User: The target is 4-oxalocrotonate tautomerase from Actinomycetota, possibly one domain of it: MPLWNVYYPEGAYTAEDKQEFAERITGTYTKYNLPAFYVSVMFHELPADTFYVGGEEASGYIRIWVDHIARRMPDEMSRWWMDQVNELIAPFTAERGHRWELHIDNTPMELWTIDGFYPPPADSDEEKRWARDNRPSHPVAT
The starting design is a 77-residue minibinder: SEEDEKGTPRERAERMAEKVLAKLFRLMKQGGSDDEEDDARLFRLFYAYLEAAERIANGEDYEKSLEDLKDIWRRLN
What does the site look like?

Model: It is a mostly greasy surface with charges around it. Target residues Y29, Y32, M77, W80 and W81 lie on helices, H68 and I69 on a strand, and R71 to P74 in a loop. E127, D123 and R71 supply charge. Two binder helices and the loop between them cover this surface. On helix 1, F25 packs among Y29, Y32, L34 and W81, while R26 forms a salt bridge with E127. On helix 2, F43 and F46 pack around M77, and D38 and D39 pair with R71. Everything here, poses and rankings alike, is computed by a structure prediction model and has not been tested in the laboratory.

User: Start with F43Y, on helix 2. What does F43 do, and what does the extra hydroxyl change?

Model: In the starting design, which is the first baseline, F43 packs on target residues M73, P74 and M77. The variant shows no clear change in rank, so F43 stays. Y43 still packs on P74, and its side chain hydrogen-bonds to the backbone of R72, but the contacts with M73 and M77 go. A polar gain may be offsetting a greasy loss.

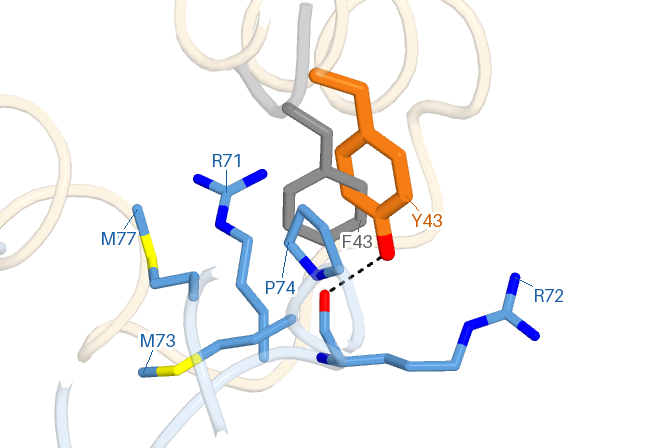
F43Y in close-up, with the old side chain gray, the new one orange and target residues R71, R72, M73, P74 and M77 blue. Each close-up shows one of several predicted models, with close polar atoms joined by dashes; the description keeps to bonds found in a majority of the models.

User: Next, K29M, in the loop just after helix 1. What would be given up?

Model: K29 makes a hydrogen bond to the target's H68, so the substitution trades a charged, polar side chain for a greasy one. The variant ranks better and becomes the new baseline, carrying M29. The methionine packs on M1, Y29, H68 and M73, and nearby F25 now reaches M73, M77 and W80. The likely reason is that a flexible, uncharged side chain suits this largely greasy patch better than lysine does.

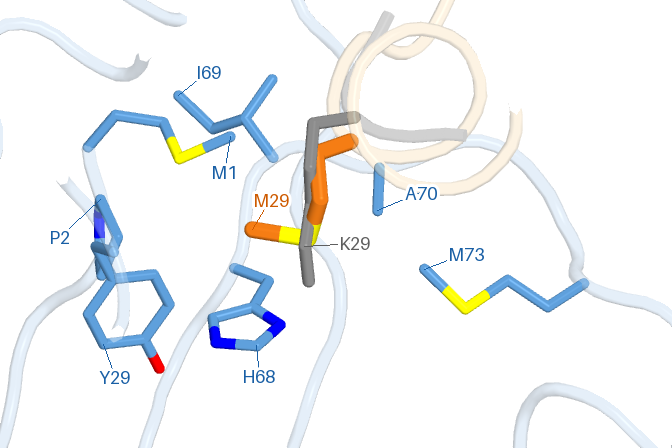
K29M in close-up, beside target residues M1, Y29, H68 and M73.

User: With M29 in place, what about R26V on helix 1?

Model: R26 packs on L34 and A122 and holds a salt bridge with E127 of the target. Valine is shorter and has no charge. By the model, this variant is much less likely to bind, and R26 is kept. V26 has no reliably predicted position, so its new contacts can't be read. Losing the positive charge opposite E127 is the simplest explanation.

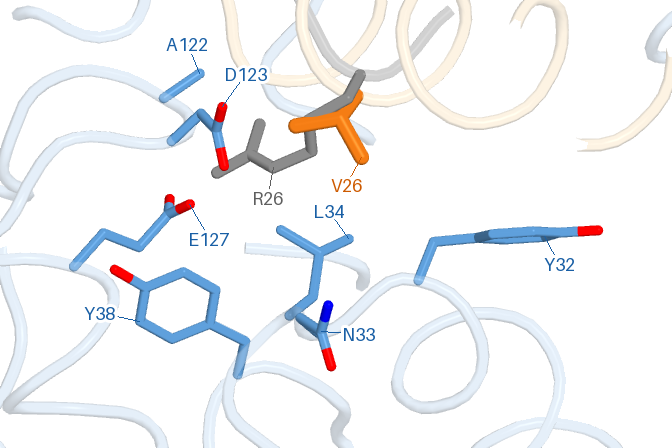
R26V in close-up, beside target residues L34, A122 and E127.

User: And L42H, on helix 2?

Model: L42 packs on the target's R71, presumably against the greasy part of that long side chain. The substitution is expected to reduce affinity, so the baseline is unchanged. H42 has no lasting contact with the target, and F25 loses M73, M77 and W80 while regaining Y29. Histidine is more polar than leucine, which may be why the contact with R71 is not replaced.

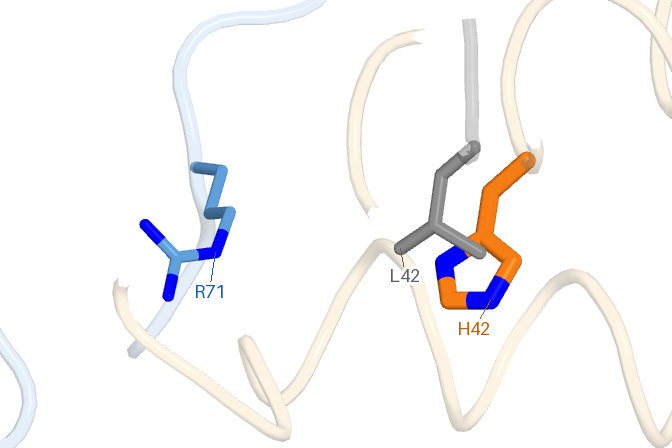
L42H in close-up, beside target residue R71.

User: M28Q keeps a similar length but adds polarity. What is M28 doing?

Model: Near the end of helix 1, M28 packs on R71, M73, P74 and M77, and its backbone hydrogen-bonds with the backbone of R71. The variant ranks far worse, so M28 remains. The model gives no dependable placement for Q28, which leaves its contacts unknown. A polar amide is probably a poor match for a pocket lined by two methionines and a proline.

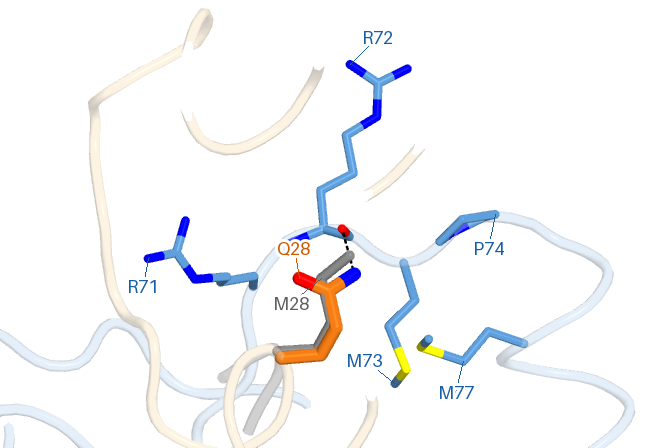
M28Q in close-up, beside target residues R71, M73, P74 and M77.

User: Back to position 43: what about F43L, which is still greasy but has no ring?

Model: With M29 present, F43 packs on R72, M73 and P74. The leucine variant is less likely to bind, by the model, and is not carried forward. L43 keeps only P74, and there are small losses nearby: F25 from M77, M28 from P74 and M29 from M1. Leucine lacks the broad, flat ring, which may be why it covers less of this loop.

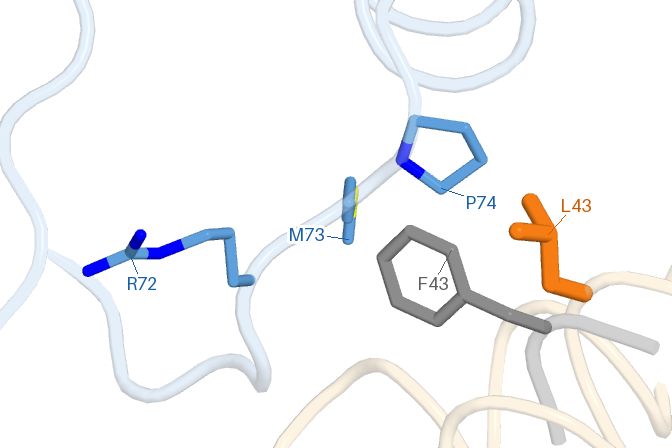
F43L in close-up, beside target residues R72, M73 and P74.

User: Then L24K, on helix 1. Does L24 touch the target at all?

Model: Only marginally, at M77. Even so, the variant ranks worse, and L24 stays. K24 makes the same marginal contact, so the position's own contacts don't explain the drop. F25 does lose M73 and M77, and M28 loses P74, so the cost may come through these neighbours.

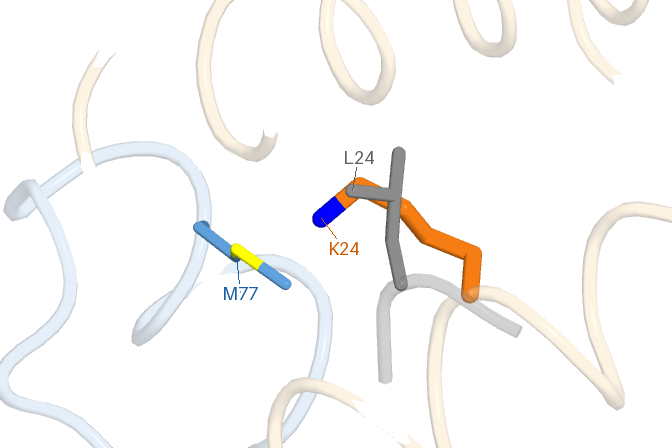
L24K in close-up, beside target residue M77.

User: What about L21Y, one turn earlier on the same helix?

Model: L21 packs on the target's W80. A tyrosine there is larger and aromatic, with two aromatic target residues, W80 and Y32, in the area. The model sees no real difference in rank, so the baseline keeps L21. Y21 holds W80 and adds Y32, but F25 swaps its contacts with M73, M77 and W80 for one with Y29. The gain at one position may simply be cancelled by the loss at the other.

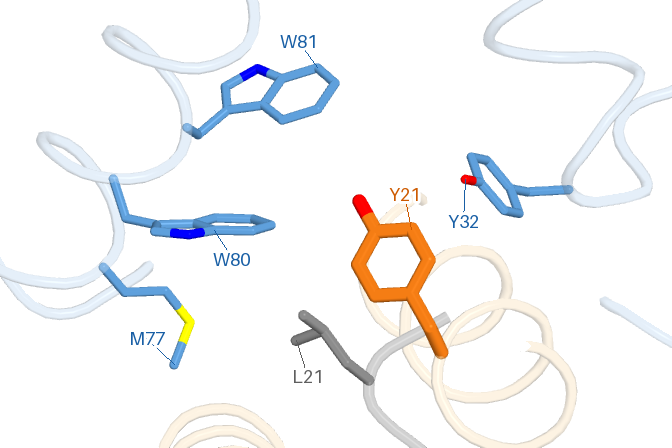
L21Y in close-up, beside target residues Y32, W80 and W81.

User: R26M is longer than valine and greasy. Could it use the nearby aromatics?

Model: The residue to replace is still R26, with its salt bridge to E127 and its packing on L34 and A122. Affinity is expected to fall sharply, and the arginine is retained. M26 does find the aromatics, packing on Y29, Y32 and W81. That apparently doesn't make up for the lost charge pairing with E127.

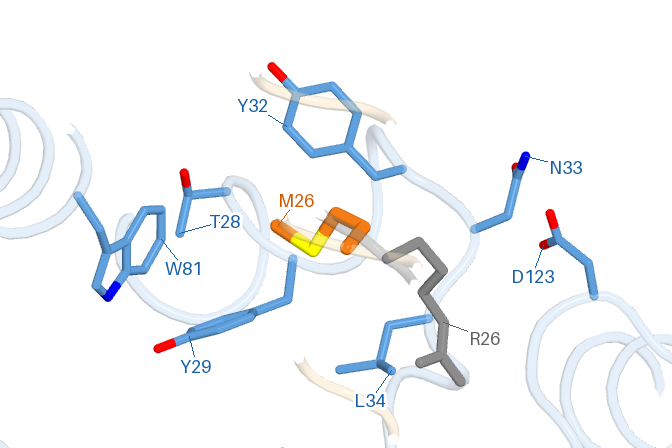
R26M in close-up, beside target residues Y29, Y32, L34 and W81.

User: D38K reverses a charge on helix 2. What is D38 paired with?

Model: It forms a salt bridge with the target's R71, so lysine would put like charges near each other. Yet the variant ranks about level with the baseline, which keeps D38. K38 has no lasting contact with the target. D39 also pairs with R71 in the starting design, which may be why losing one partner costs so little.

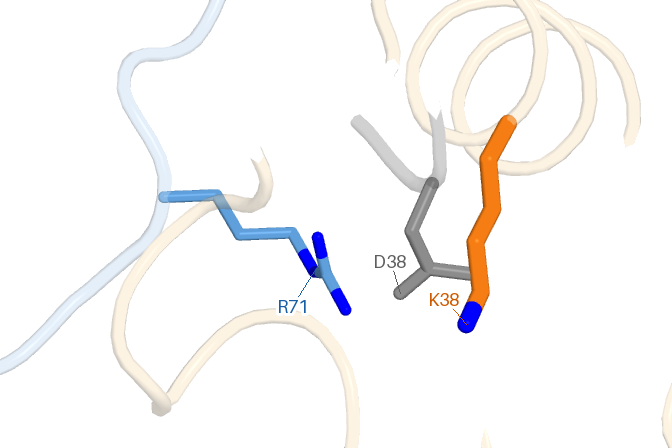
D38K in close-up, beside target residue R71.

User: And D35L, in the loop between the helices?

Model: D35 has no lasting contact with the target, so this tests a greasy side chain at a position that is not in direct contact. The variant is expected to reduce affinity, and D35 stays. L35 makes no target contact either, so the local picture doesn't explain the result. F25 loses M73 and M77 and M28 loses P74, although F46 gains W80.

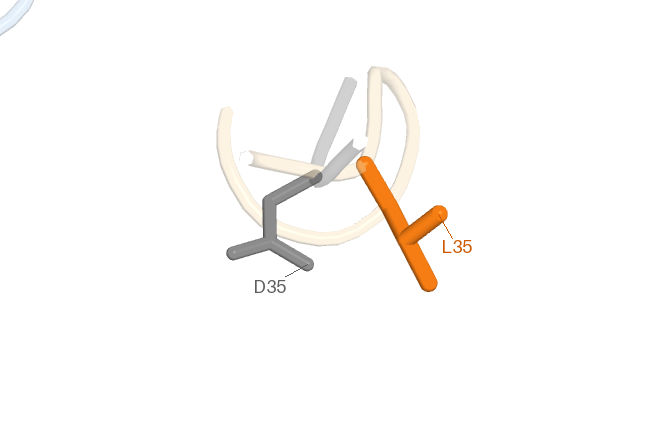
D35L in close-up, with the old binder laid onto the new pose and no target residue near enough to be drawn.

User: Try F43Y again, now that M29 is in the baseline. Is the setting different?

Model: Somewhat: F43 now packs on R72, M73 and P74, rather than on M73, P74 and M77 as at the start. This time the substitution is expected to enhance affinity, and Y43 joins M29 in the new baseline. Y43 keeps its packing on M73 and P74, and its side chain hydrogen-bonds to the backbone of R72 and M73. Here the ring's greasy contacts are largely kept while the hydroxyl adds polar ones, which may be why the result differs from the first attempt.

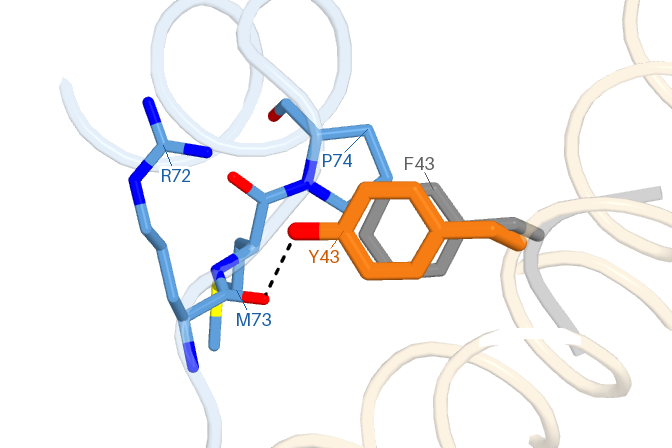
F43Y on the M29 background, in close-up beside target residues R72, M73 and P74.

User: F25W puts an even larger ring on helix 1. What does F25 already cover?

Model: F25 packs on Y32, M73, M77, W80 and W81, the center of the greasy surface. The variant ranks worse, and F25 is kept. W25 holds all of those contacts and adds Y29, and R26 gains a hydrogen bond to the backbone of Y32. Against that, M29 loses M1 and Y47 loses P74. Tryptophan's extra bulk may disturb the fit around it, though the contacts don't settle the matter.

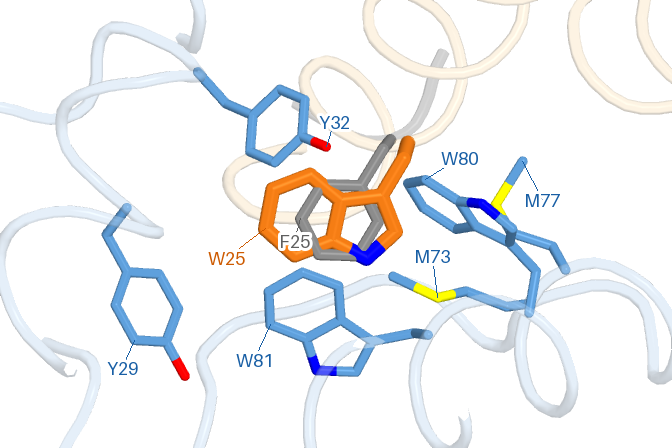
F25W in close-up, beside target residues Y29, Y32, M73, M77, W80 and W81.

User: What about G32V, in the loop?

Model: G32 sits at the margin, with only faint contact to R71, P108 and M109. The variant ranks much the same, so the glycine stays. V32 is just as marginal, near M109 and E110, while the side chain of Q30 gains a hydrogen bond to E127. A small greasy side chain seems to find little to hold here.

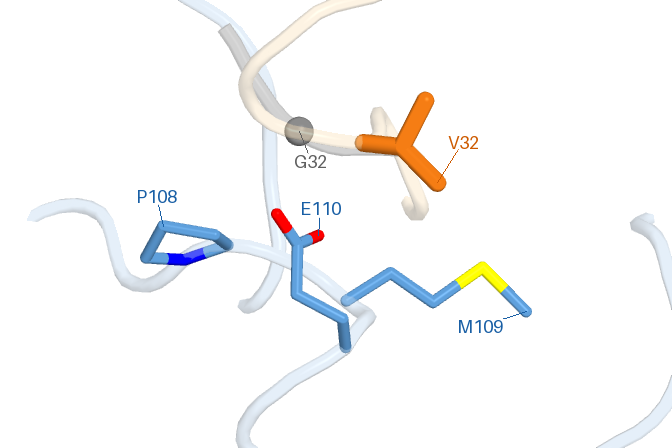
G32V in close-up, beside target residues P108, M109 and E110.

User: R26A removes most of the arginine side chain. What is at stake?

Model: The same salt bridge with E127, and the packing on L34 and A122. By the model, the variant is far less likely to bind, and R26 stays once more. A26 has only a faint contact with Y32. Alanine offers neither the charge nor the reach of arginine, and the missing charge is common to all three replacements tried here.

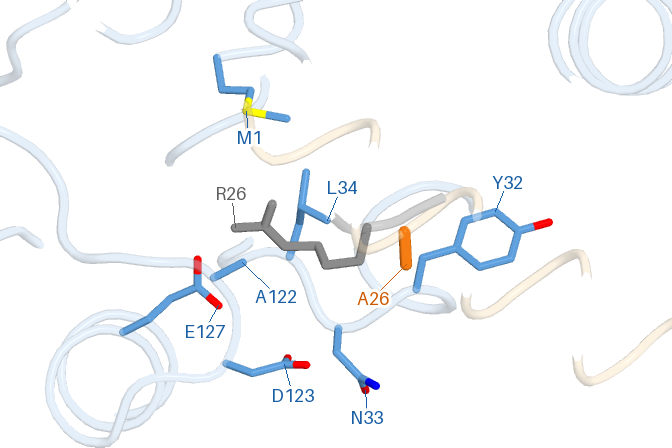
R26A in close-up, beside target residues Y32, L34, A122 and E127.

User: F46M, on helix 2, swaps a ring for a flexible chain. What does F46 touch?

Model: F46 packs on P74, E76 and M77. The substitution is expected to reduce affinity strongly, so the phenylalanine remains. M46 still packs on P74 and M77 but loses E76. Nearby, F25 loses M77, and M28 loses both P74 and M77. The missing aromatic ring is a plausible cause, since methionine is greasy too.

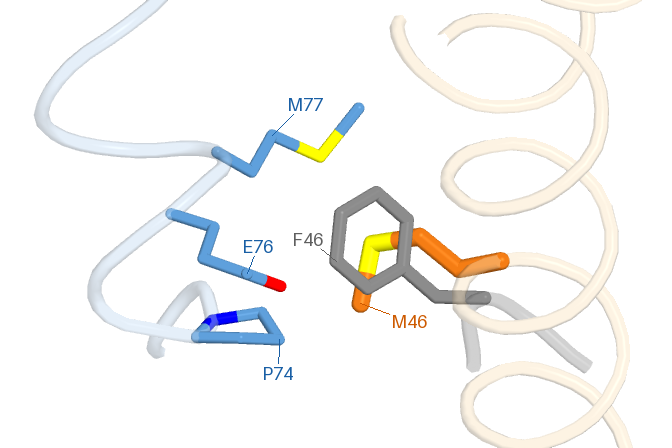
F46M in close-up, beside target residues P74, E76 and M77.

User: And L42A, which keeps position 42 nonpolar but makes it small?

Model: L42 packs on R71, as before. This variant ranks far worse, and L42 is kept. A42 makes no lasting contact with the target. Y43 loses its hydrogen bond to the backbone of M73, M29 loses M73, and Y47 loses P74. Alanine is probably too small to replace leucine's packing on R71.

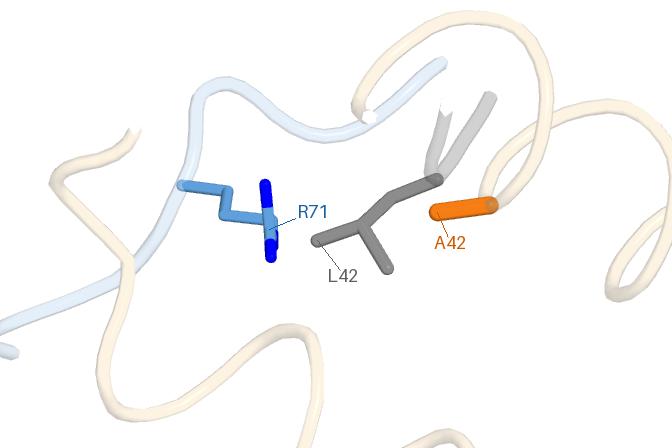
L42A in close-up, beside target residue R71.

User: Q30G, in the loop beside M29, removes a whole side chain. What does Q30 contribute?

Model: Quite a lot, on paper: it packs on M109, W112 and A122, and its side chain hydrogen-bonds to the backbone of P120. Even so, the glycine variant ranks better and becomes the new baseline. G30 gives up those contacts, but its backbone hydrogen-bonds with the backbone of I69, on a target strand. R26 also gains packing on N33 and a hydrogen bond to that residue's backbone. With no side chain in the way, the loop may sit closer to the strand.

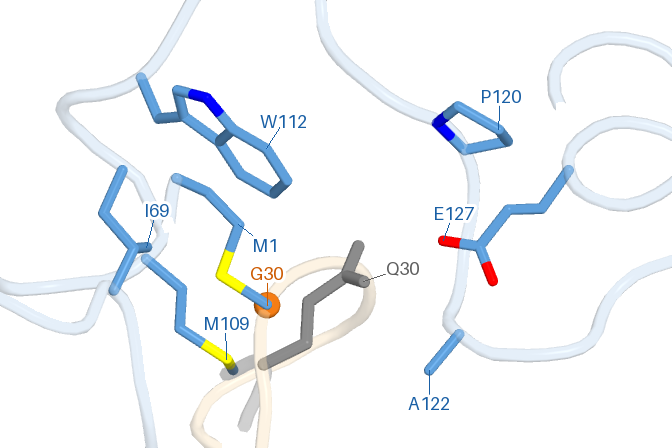
Q30G in close-up, beside target residues I69, M109, W112, P120 and A122.

User: So which design ends up on top?

Model: The last baseline, which carries K29M, F43Y and Q30G. It ranks far better than the starting design, though whether it really binds is unknown. Its sequence is: SEEDEKGTPRERAERMAEKVLAKLFRLMMGGGSDDEEDDARLYRLFYAYLEAAERIANGEDYEKSLEDLKDIWRRLN

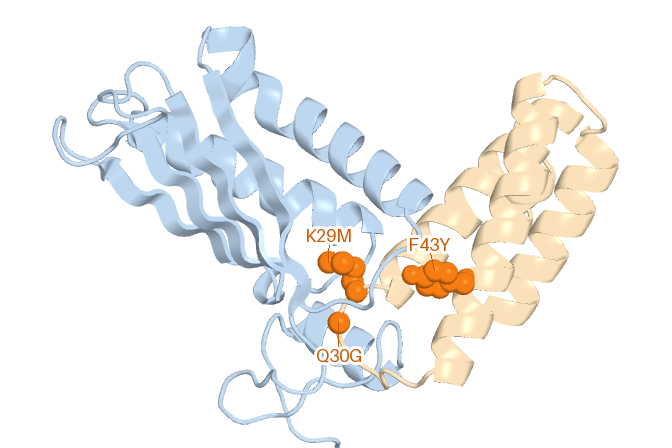
The whole final complex, with the target pale blue, the binder pale orange and the side chains that differ from the start shown as orange spheres.

User: What does this target want from a binder?

Model: The predictions favor a greasy, partly aromatic core with a few well-placed polar contacts.

On helix 1, position 26 calls for arginine, facing E127: valine, methionine and alanine all rank far worse. Phenylalanine suits position 25, among Y32, M73, M77, W80 and W81, and the larger tryptophan does not improve on it. Position 28 favors greasy methionine over polar glutamine, against M73, P74 and M77.

In the loop, methionine at 29 is preferred to lysine, near M1, Y29, H68 and M73. Glycine at 30 is preferred to glutamine, perhaps because its backbone can pair with I69.

On helix 2, leucine at 42 packs on R71, and neither histidine nor alanine replaces it. Position 43 wants an aromatic ring. Tyrosine ranks better than phenylalanine once M29 is present, but not clearly before, and leucine ranks worse. Phenylalanine at 46 is strongly preferred to methionine.

The main things to avoid are losing the charge opposite E127, putting polar groups into the greasy contacts, and shrinking the side chain that packs on R71. More contact is not always better: F25W gains contacts and ranks worse, while Q30G gives up several and ranks better. Nor is every charge pair essential, since D38K makes no clear difference. Positions with little or no target contact still need care, because L24K and D35L both rank worse for reasons the contacts don't fully show.